# Substitutions in an antibody Fv against a Malassezia protein

The surface covered by this antibody combined hydrophobic helix faces, neighboring strands and basic loops, including an arginine-rich N-terminal segment. It belonged to a ribosomal protein/NADH dehydrogenase domain-containing protein from Malassezia. All structures and binding changes described here were predicted by a computational model, not observed in experiments.

Target sequence: MPPSRRAASLQSVIAALETGAGARKLPKAIASLQLRVPRKFENKRDWYVVSTYARSFLRQELPRLVYHNPDLQVNVEHPDNAPPSMIVHFTNMPERTIIFGDKSSADITRELLAMAQHT

Starting Fv: VH: EVQLLESGGGLVQPGGSLRLSCAASGFRINLYYLSWVRQAPGKGLEWVSSILVLLDFEYYADSVKGRFTISRDNSKNTLYLQMNSLRAEDTAVYYCARSFLPLIDGHNPMDVWGQGTTVTVSS VL: QAVLTQPASLSASPGASASLTCTLRSGISVGSYTIYWYQQKPGSPPQYLLRYYSDSDKQQGSGVPSRFSGSKDASANAGILLISGLQSEDEADYYCMIALGDAYVFGGGTKLTVL

Computed backbone of the complex, before any changes:
Amino acid sequence: MPPSRRAASLQSVIAALETGAGARKLPKAIASLQLRVPRKFENKRDWYVVSTYARSFLRQELPRLVYHNPDLQVNVEHPDNAPPSMIVHFTNMPERTIIFGDKSSADITRELLAMAQHT
Amino acid sequence: EVQLLESGGGLVQPGGSLRLSCAASGFRINLYYLSWVRQAPGKGLEWVSSILVLLDFEYYADSVKGRFTISRDNSKNTLYLQMNSLRAEDTAVYYCARSFLPLIDGHNPMDVWGQGTTVTVSS
Amino acid sequence: QAVLTQPASLSASPGASASLTCTLRSGISVGSYTIYWYQQKPGSPPQYLLRYYSDSDKQQGSGVPSRFSGSKDASANAGILLISGLQSEDEADYYCMIALGDAYVFGGGTKLTVL
């Protein structure tokens, strides 16, 4: 099916935020996330070099995480030479990095959740 | 209650600069698109700029590219518009507006608007 | 060539219906776009009224009376805002909008007078 140009209803947006792998509370040890992603629509091609799976994580699972974790700080930078990635900052241990690569949206989400559970 | 409150408008000479602010309350900006829309005296609405706050993606009308910069401060729950190299045609009421984050679709209506702040560019 | 064209003014009597058009530029098909409608009263910011893509994909804004409705006229390449049962408080400026690429584009607006 081609992508829909239809606008979402408020109810459908809320329902989408309340289900999915990212619709979870994070352990309090995770203080913030820092995203390293290409710059926005001024160069539309740059955004589309991020894999389809990483784009799905950023557009769907990350909003779910933020919705369910209102104290989570999310910072964004647009480095020219870094691979698309997410740095996880903890209150009590060294930061760790998830390189998006070809990982699926579910795998990125699972990897994030697993970090909080072992430490 | 959900509100947007613009400030920073004023009188400025051509070539000058102004910084507009839009303070949001009743919701956290990080899950939304935020936009600036302007209206020249006696004229219609013109979209100026938007930001997808969560990913820091900025969008600009051709008429303002290179002169205006949209930004935000999530800790202050505030949107900004830095306006440089101002021209007489930039004279307008500037509104701040909110759209829901499009998880499924690409675009949503501007469902919350501020009262606007007036920018006058005159020699 | 304007992307969206609206008539500058329109008059109608209380209790009648008004049909406000939003015509897309040649080369941009109304069938492919959601048409958003906004109302603006003097001295006030715009307010979202409704959007229309199709009969199965439309939305009324919060608190907007059902006498406001959207449709499309494919032969005229236009979005339509229908206001039935006109009341004096419907006197306002009305704007259509579409998302075109990464930009939003407004029509020039229609001043509706209820006489």

Binder residues carry H: for the heavy chain or L: for the light chain, and target residues have no prefix. Numbering is sequential along each chain and follows no antibody scheme. Each candidate was built on the running best, initially the starting Fv, and compared with it.

## L:D57E

L:Asp57, in CDR-L2, rested against Arg6. The glutamate variant was predicted to bind about as well as the running best and was not kept. The longer side chain added a salt bridge with Arg6, but such pairs may earn little when water competes for both charges.

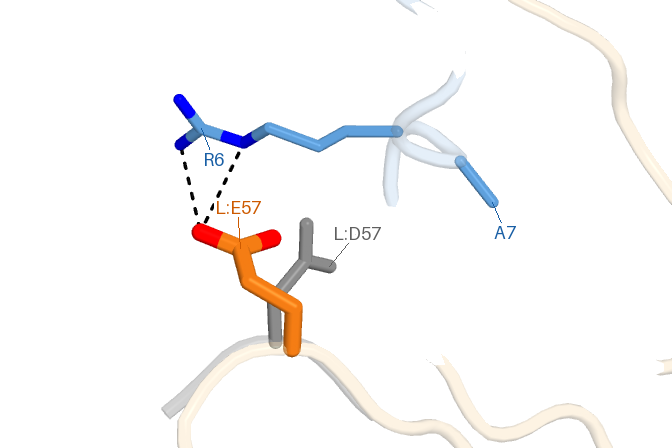
L:D57E is shown with Arg6 and Ala7, with the old side chain in gray, the new one in orange and target residues in blue. Here and below, any dashes link polar atoms that lie close in one sampled model; some don't hold up in repeat predictions, and the text doesn't count them.

## L:Y36V

L:Tyr36, in CDR-L1, only grazed Ala7. Computed binding with valine was on par with that of the running best, which stayed in place. Valine made no lasting contact, while H:Leu54 gained one with Val66. The aromatic ring apparently contributed little.

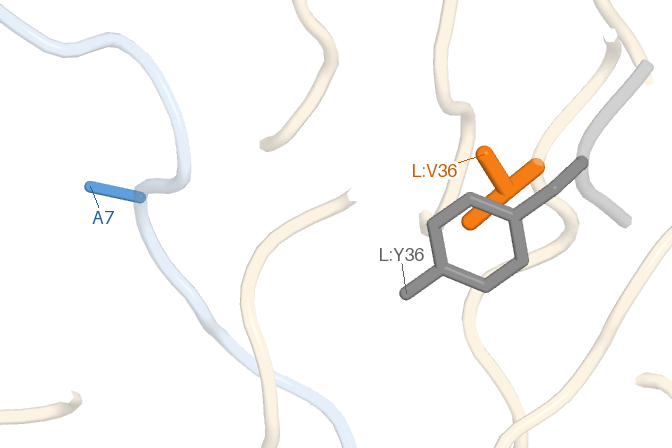
L:Y36V is shown beside Ala7.

## L:D102L

L:Asp102, in CDR-L3, had no consistent target contact. In the model, the leucine variant engaged the target less strongly than the running best did and was dropped. Leucine found no partner either. Elsewhere, hydrogen bonds formed to Ser4 and Arg5, but H:Leu31 lost Pro63 and H:Phe57 lost His78, suggesting an indirect cost.

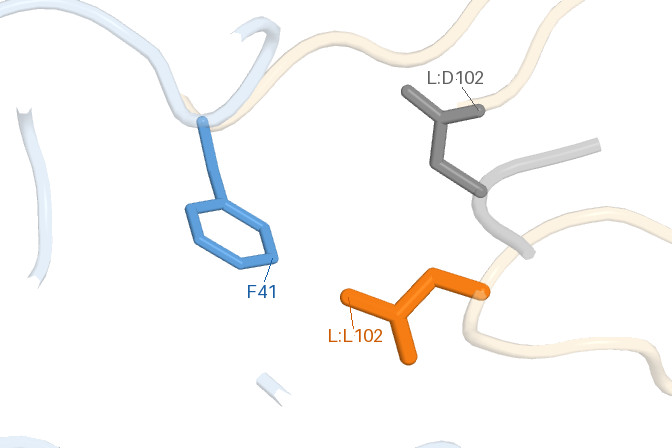
L:D102L is shown with Phe41.

## H:E58Q

H:Glu58, in CDR-H2, formed a salt bridge with Arg39. Its replacement by neutral glutamine was predicted to favor complex formation, and this candidate became the running best. Glutamine held no steady contact, and the binder shifted on the target. The salt bridge may have tethered a less favorable arrangement.

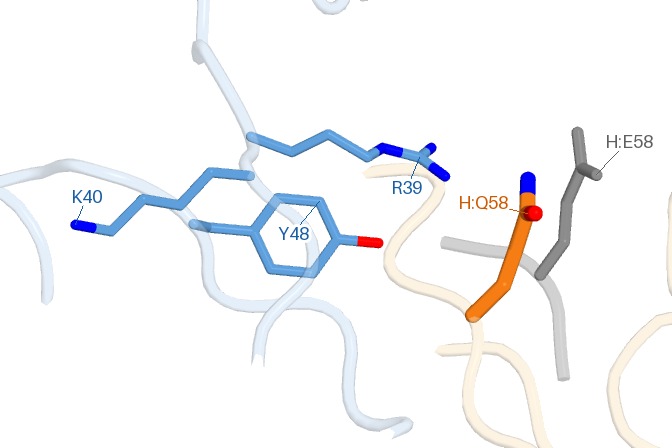
H:E58Q is shown with Arg39, Lys40 and Tyr48.

## H:Q58K

H:Gln58, which lacked a regular partner, was changed to lysine. The computed verdict was an equivalent binder, so glutamine stayed. The pose moved: lysine brushed Glu42, H:Phe57 met Phe41 and Glu42, and L:Asp102 met Lys44. Since neutral and positive side chains fared alike, removing the negative charge probably explained the earlier gain.

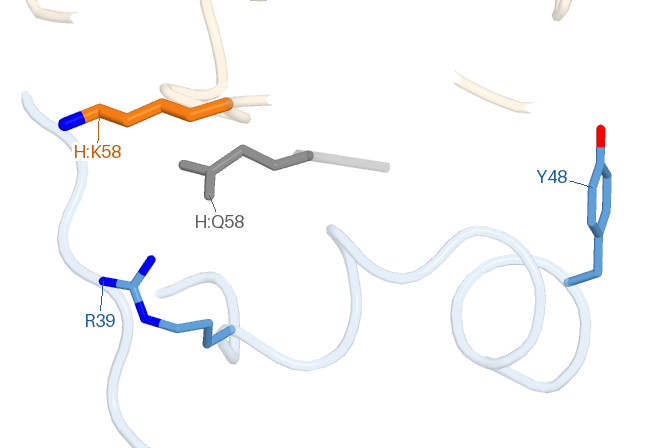
H:Q58K is shown with Arg39 and Tyr48.

## H:F57Y/H:F100R/L:R51V

H:Phe57 in CDR-H2 lay against Val37 and His78, H:Phe100 in CDR-H3 covered Leu10 and Val13, and framework residue L:Arg51 skimmed Arg6, Ala7 and Ala8. With tyrosine, arginine and valine in their places, the variant was expected to bind far less avidly than the running best and was discarded.

The model could not place it reliably. Putting a charge against a hydrophobic helix face was a plausible cost, but the three effects could not be separated.

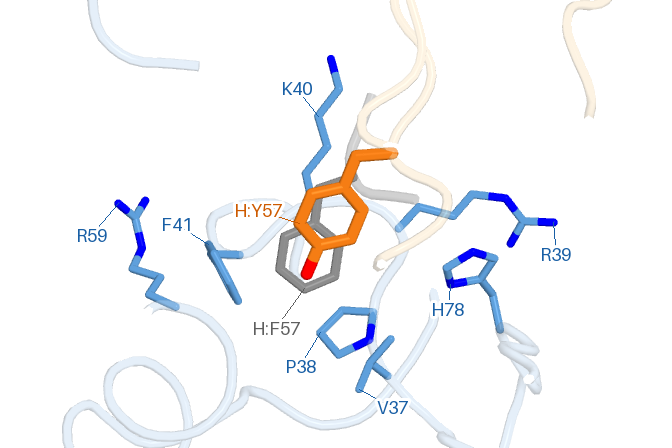
H:F57Y is shown with target residues including Val37, Phe41 and His78.

## H:L31A/H:Y32H/H:L55E

In CDR-H1, H:Leu31 touched Val66 and Tyr67, while H:Tyr32 had no stable contact. H:Leu55 in CDR-H2 sat against Leu58. Predicted binding after the three substitutions was far worse than that of the running best, and none was kept.

No dependable pose emerged. Shortening one leucine and replacing another with an acid may have removed hydrophobic support, although no single change could be blamed.

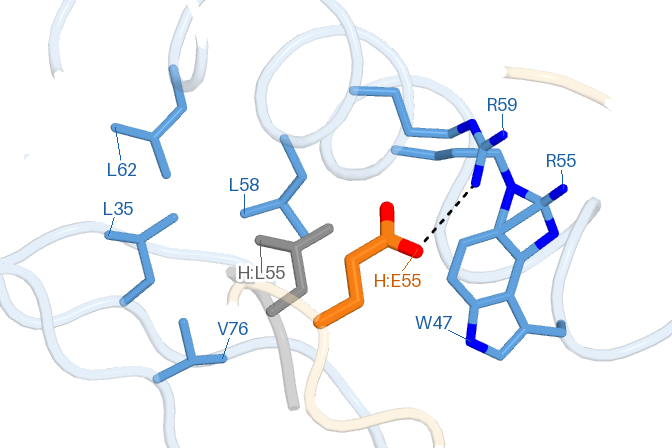
H:L55E is shown with target residues including Trp47, Leu58 and Leu62.

## H:Q58V/H:I104Q/L:L100W

H:Gln58, H:Ile104 in CDR-H3 and L:Leu100 in CDR-L3 all lacked persistent target contacts in the running best. The triple variant engaged the target more strongly in the model, and all three substitutions were carried forward.

H:Val58 made a backbone hydrogen bond to Tyr48, while the other two new residues stayed unengaged. Beta-branched valine favors an extended backbone and might have positioned that bond, but this candidate did not isolate its contribution.

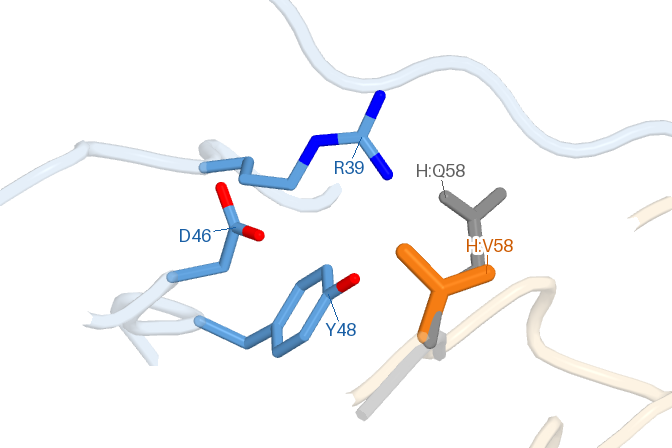
H:Q58V is shown with Arg39, Asp46 and Tyr48.

## H:R28Y/H:Q104W/L:D57W

Aromatic residues replaced H:Arg28 in CDR-H1 and H:Gln104, neither in steady contact, and L:Asp57, which now grazed Arg5. Together they were predicted to disfavor complex formation strongly and were dropped.

H:Trp104 reached Ala8 and Ala16, L:Trp57 reached Pro3, and H:Tyr28 remained free. These added contacts did not explain the loss, though the bulky rings may have been hard to accommodate.

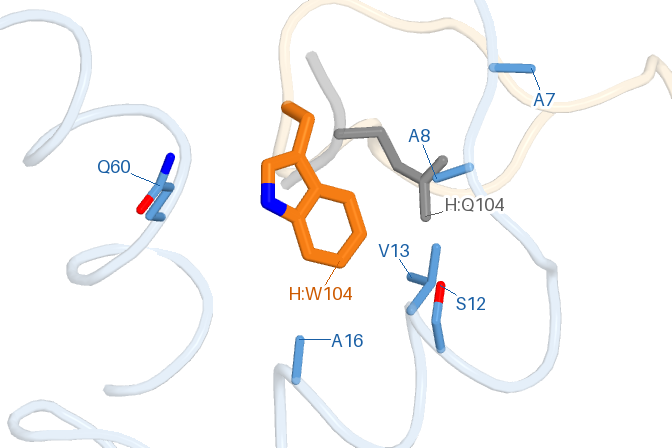
H:Q104W is shown with target residues including Ala8, Val13 and Ala16.

## H:L31V

H:Leu31, which spanned Pro63, Val66 and Tyr67, was shortened to valine. The predicted verdict was a severely impaired binder, so leucine stayed. Valine retained only Val66. H:Asp56 also lost Val76, while H:Leu54 gained Val74 and H:Leu55 a backbone hydrogen bond to His78. The helical patch seemed to need leucine's reach as well as its hydrophobicity.

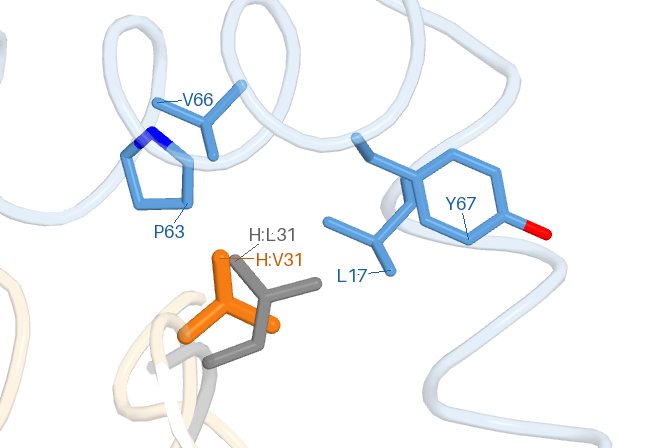
H:L31V is shown with Leu17, Pro63, Val66 and Tyr67.

## L:W100L

L:Trp100, which had no regular contact, was returned to leucine. This variant was expected to bind about as well as the running best, so tryptophan remained. Leucine was likewise unengaged, and H:Leu54 gained Val74. The earlier triple substitution therefore probably owed its advantage to H:Q58V, H:I104Q or both.

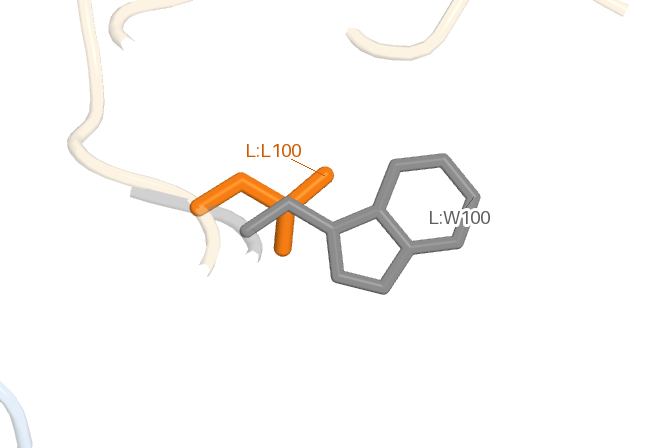
L:W100L is shown with no target residue near enough to draw.

## H:F57V

H:Phe57 nestled among Val37, Tyr48 and His78. Modelled binding with valine was far worse than that of the running best, and phenylalanine was retained.

The binder shifted, bringing H:Val57 and H:Leu55 against Trp47. H:Leu31 lost Pro63, and Tyr48 lost both its hydrogen bond with H:Val58 and its contact with H:Tyr59. The large ring likely helped seat the whole loop.

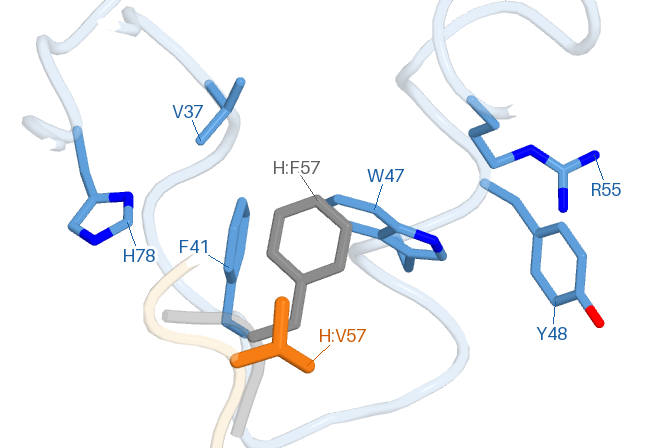
H:F57V is shown with target residues including Val37, Trp47, Tyr48 and His78.

## H:R28K/L:D57N/L:D102N

H:Arg28 had no stable partner, while L:Asp57 and L:Asp102 lightly touched Arg5 and Arg45, respectively. The variant with lysine and two asparagines was computed to engage the target far less strongly than the running best did and was set aside.

Its position on the target was uncertain. Neutralizing two acids near target arginines may have weakened electrostatic attraction, although a role for the lysine could not be excluded.

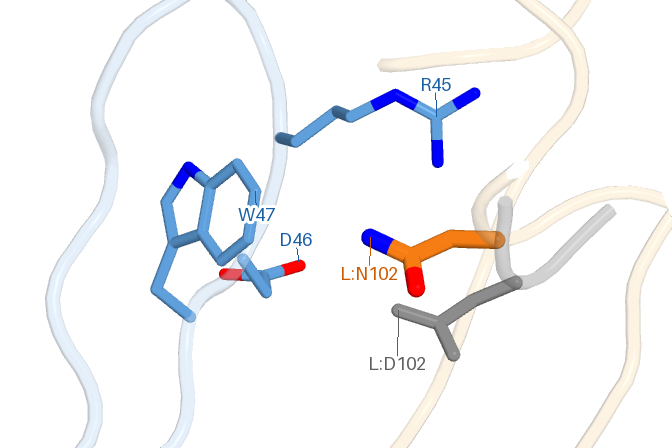
L:D102N, overlaid on the earlier design's pose, is shown with Arg45, Asp46 and Trp47.

## H:Y59V

H:Tyr59, in CDR-H2, leaned on Tyr48. Valine there was predicted to disfavor complex formation and was not adopted.

In a shifted pose, valine touched Arg45, H:Arg28 reached Pro70 and H:Leu55 met Tyr48. However, H:Leu54 lost Val66, H:Asp56 lost Val76, and the hydrogen bond from H:Val58 to Tyr48 disappeared. Tyrosine may have helped keep CDR-H2 aligned with the target's strands.

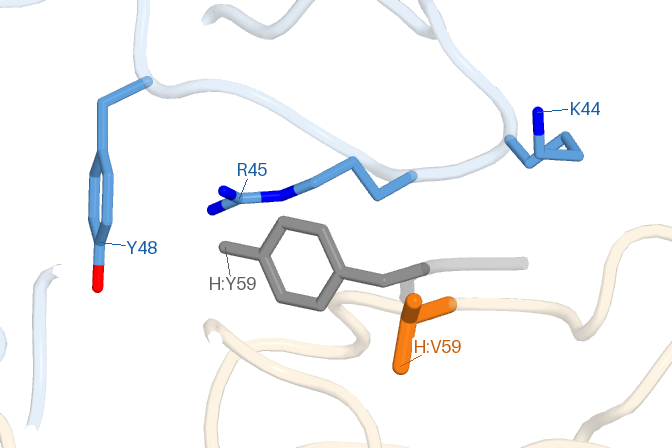
H:Y59V is shown with Lys44, Arg45 and Tyr48.

## H:Y32H

H:Tyr32, still without a lasting contact, was changed to histidine on its own. The model's verdict was an equivalent binder, and tyrosine stayed. Histidine found no partner either. This pointed to H:L31A, H:L55E or both as the cause of the earlier loss, though the background had since changed.

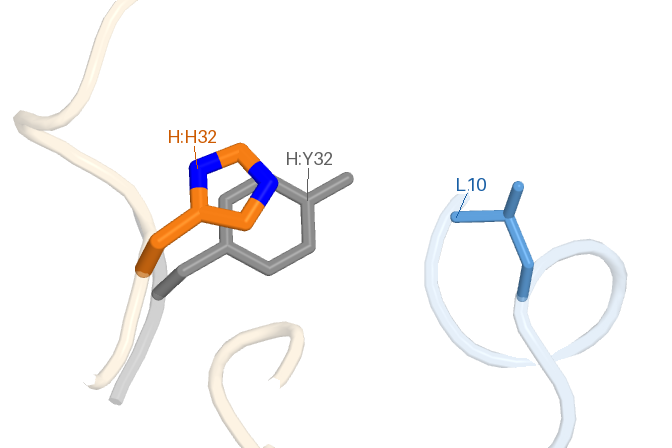
H:Y32H is shown with Leu10.

## H:N30R

H:Asn30, in CDR-H1, made only glancing contact with Val66. The arginine variant was predicted to bind more avidly than the running best and took its place.

Arginine lay against Val66 and hydrogen-bonded to the backbone of Pro70 and Leu72. Its length probably served both purposes, with the aliphatic stem covering the valine and the guanidinium group reaching the loop's carbonyls.

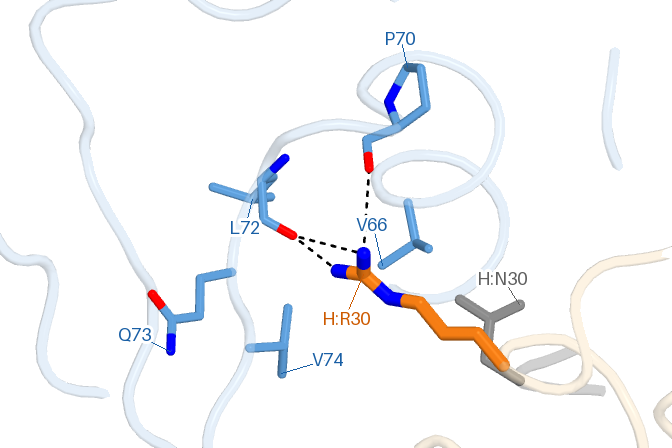
H:N30R is shown with target residues including Val66, Pro70 and Leu72.

## H:F57Y

H:Phe57, still against Val37, Tyr48 and His78, was changed to tyrosine, this time alone. The added hydroxyl was predicted to disfavor complex formation strongly, and the candidate was rejected.

Tyrosine kept Val37 and His78, added Arg39, Lys40 and Phe41, and hydrogen-bonded to the Pro38 backbone, but it left Tyr48. Also lost were the H:Val58 bond to Tyr48, the H:Lys65 contact with Lys44 and the L:Asp102 salt bridge with Arg45. Satisfying the hydroxyl may have drawn the ring away from a more useful position.

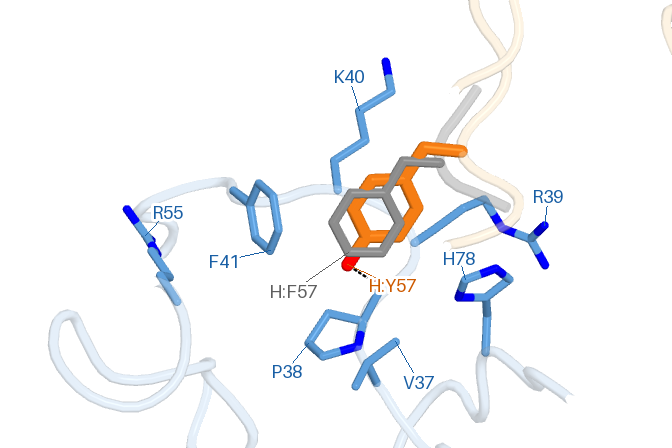
H:F57Y is shown with target residues including Val37, Pro38, Phe41 and His78.

## The resulting design

The best design overall carried H:N30R/H:E58V/H:I104Q/L:L100W relative to the start. It was predicted to bind far better than the starting Fv, and its interface was modelled with confidence.

Final Fv: VH: EVQLLESGGGLVQPGGSLRLSCAASGFRIRLYYLSWVRQAPGKGLEWVSSILVLLDFVYYADSVKGRFTISRDNSKNTLYLQMNSLRAEDTAVYYCARSFLPLQDGHNPMDVWGQGTTVTVSS VL: QAVLTQPASLSASPGASASLTCTLRSGISVGSYTIYWYQQKPGSPPQYLLRYYSDSDKQQGSGVPSRFSGSKDASANAGILLISGLQSEDEADYYCMIAWGDAYVFGGGTKLTVL

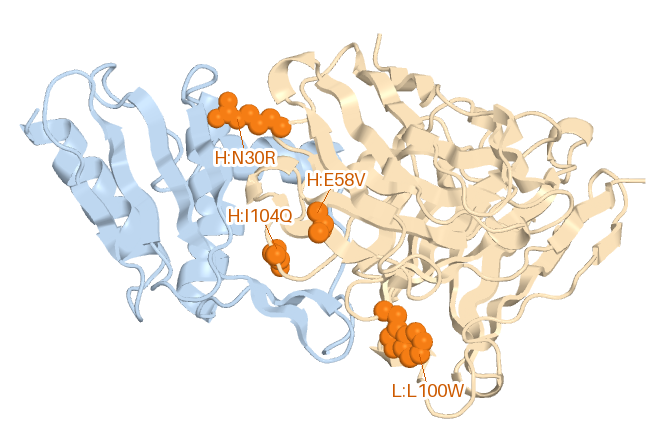
The whole final complex is shown with the target in pale blue, the binder in pale orange and the side chains that differ from the start as orange spheres.

## What this target wants from a binder

The predictions favored hydrophobic heavy-chain side chains over the target's helices. H:Leu31 covered Pro63, Val66 and Tyr67, where valine was too short. H:Leu54, H:Leu55, H:Phe100, H:Leu101 and H:Leu103 completed that surface, although none was tested alone. At its edge, arginine was preferred to asparagine at H:30, where it reached the backbone of Pro70 and Leu72.

Along the strands, the model favored phenylalanine at H:57, tyrosine over valine at H:59, and a non-acidic residue at H:58. The backbone bond from H:Val58 to Tyr48 vanished in several poorer candidates. In the light chain, aspartate at L:102, near Arg45, appeared worth keeping, whereas H:32, L:36 and L:100 tolerated the single substitutions tried.

The predictions argued against shrinking H:Leu31, H:Phe57 or H:Tyr59, and against adding a hydroxyl to H:Phe57. Less directly, the combined substitutions warned against placing charges on the hydrophobic patches, neutralizing acids near target arginines, or adding several bulky rings at the periphery. New contacts alone did not ensure better predicted binding, especially when established ones were lost.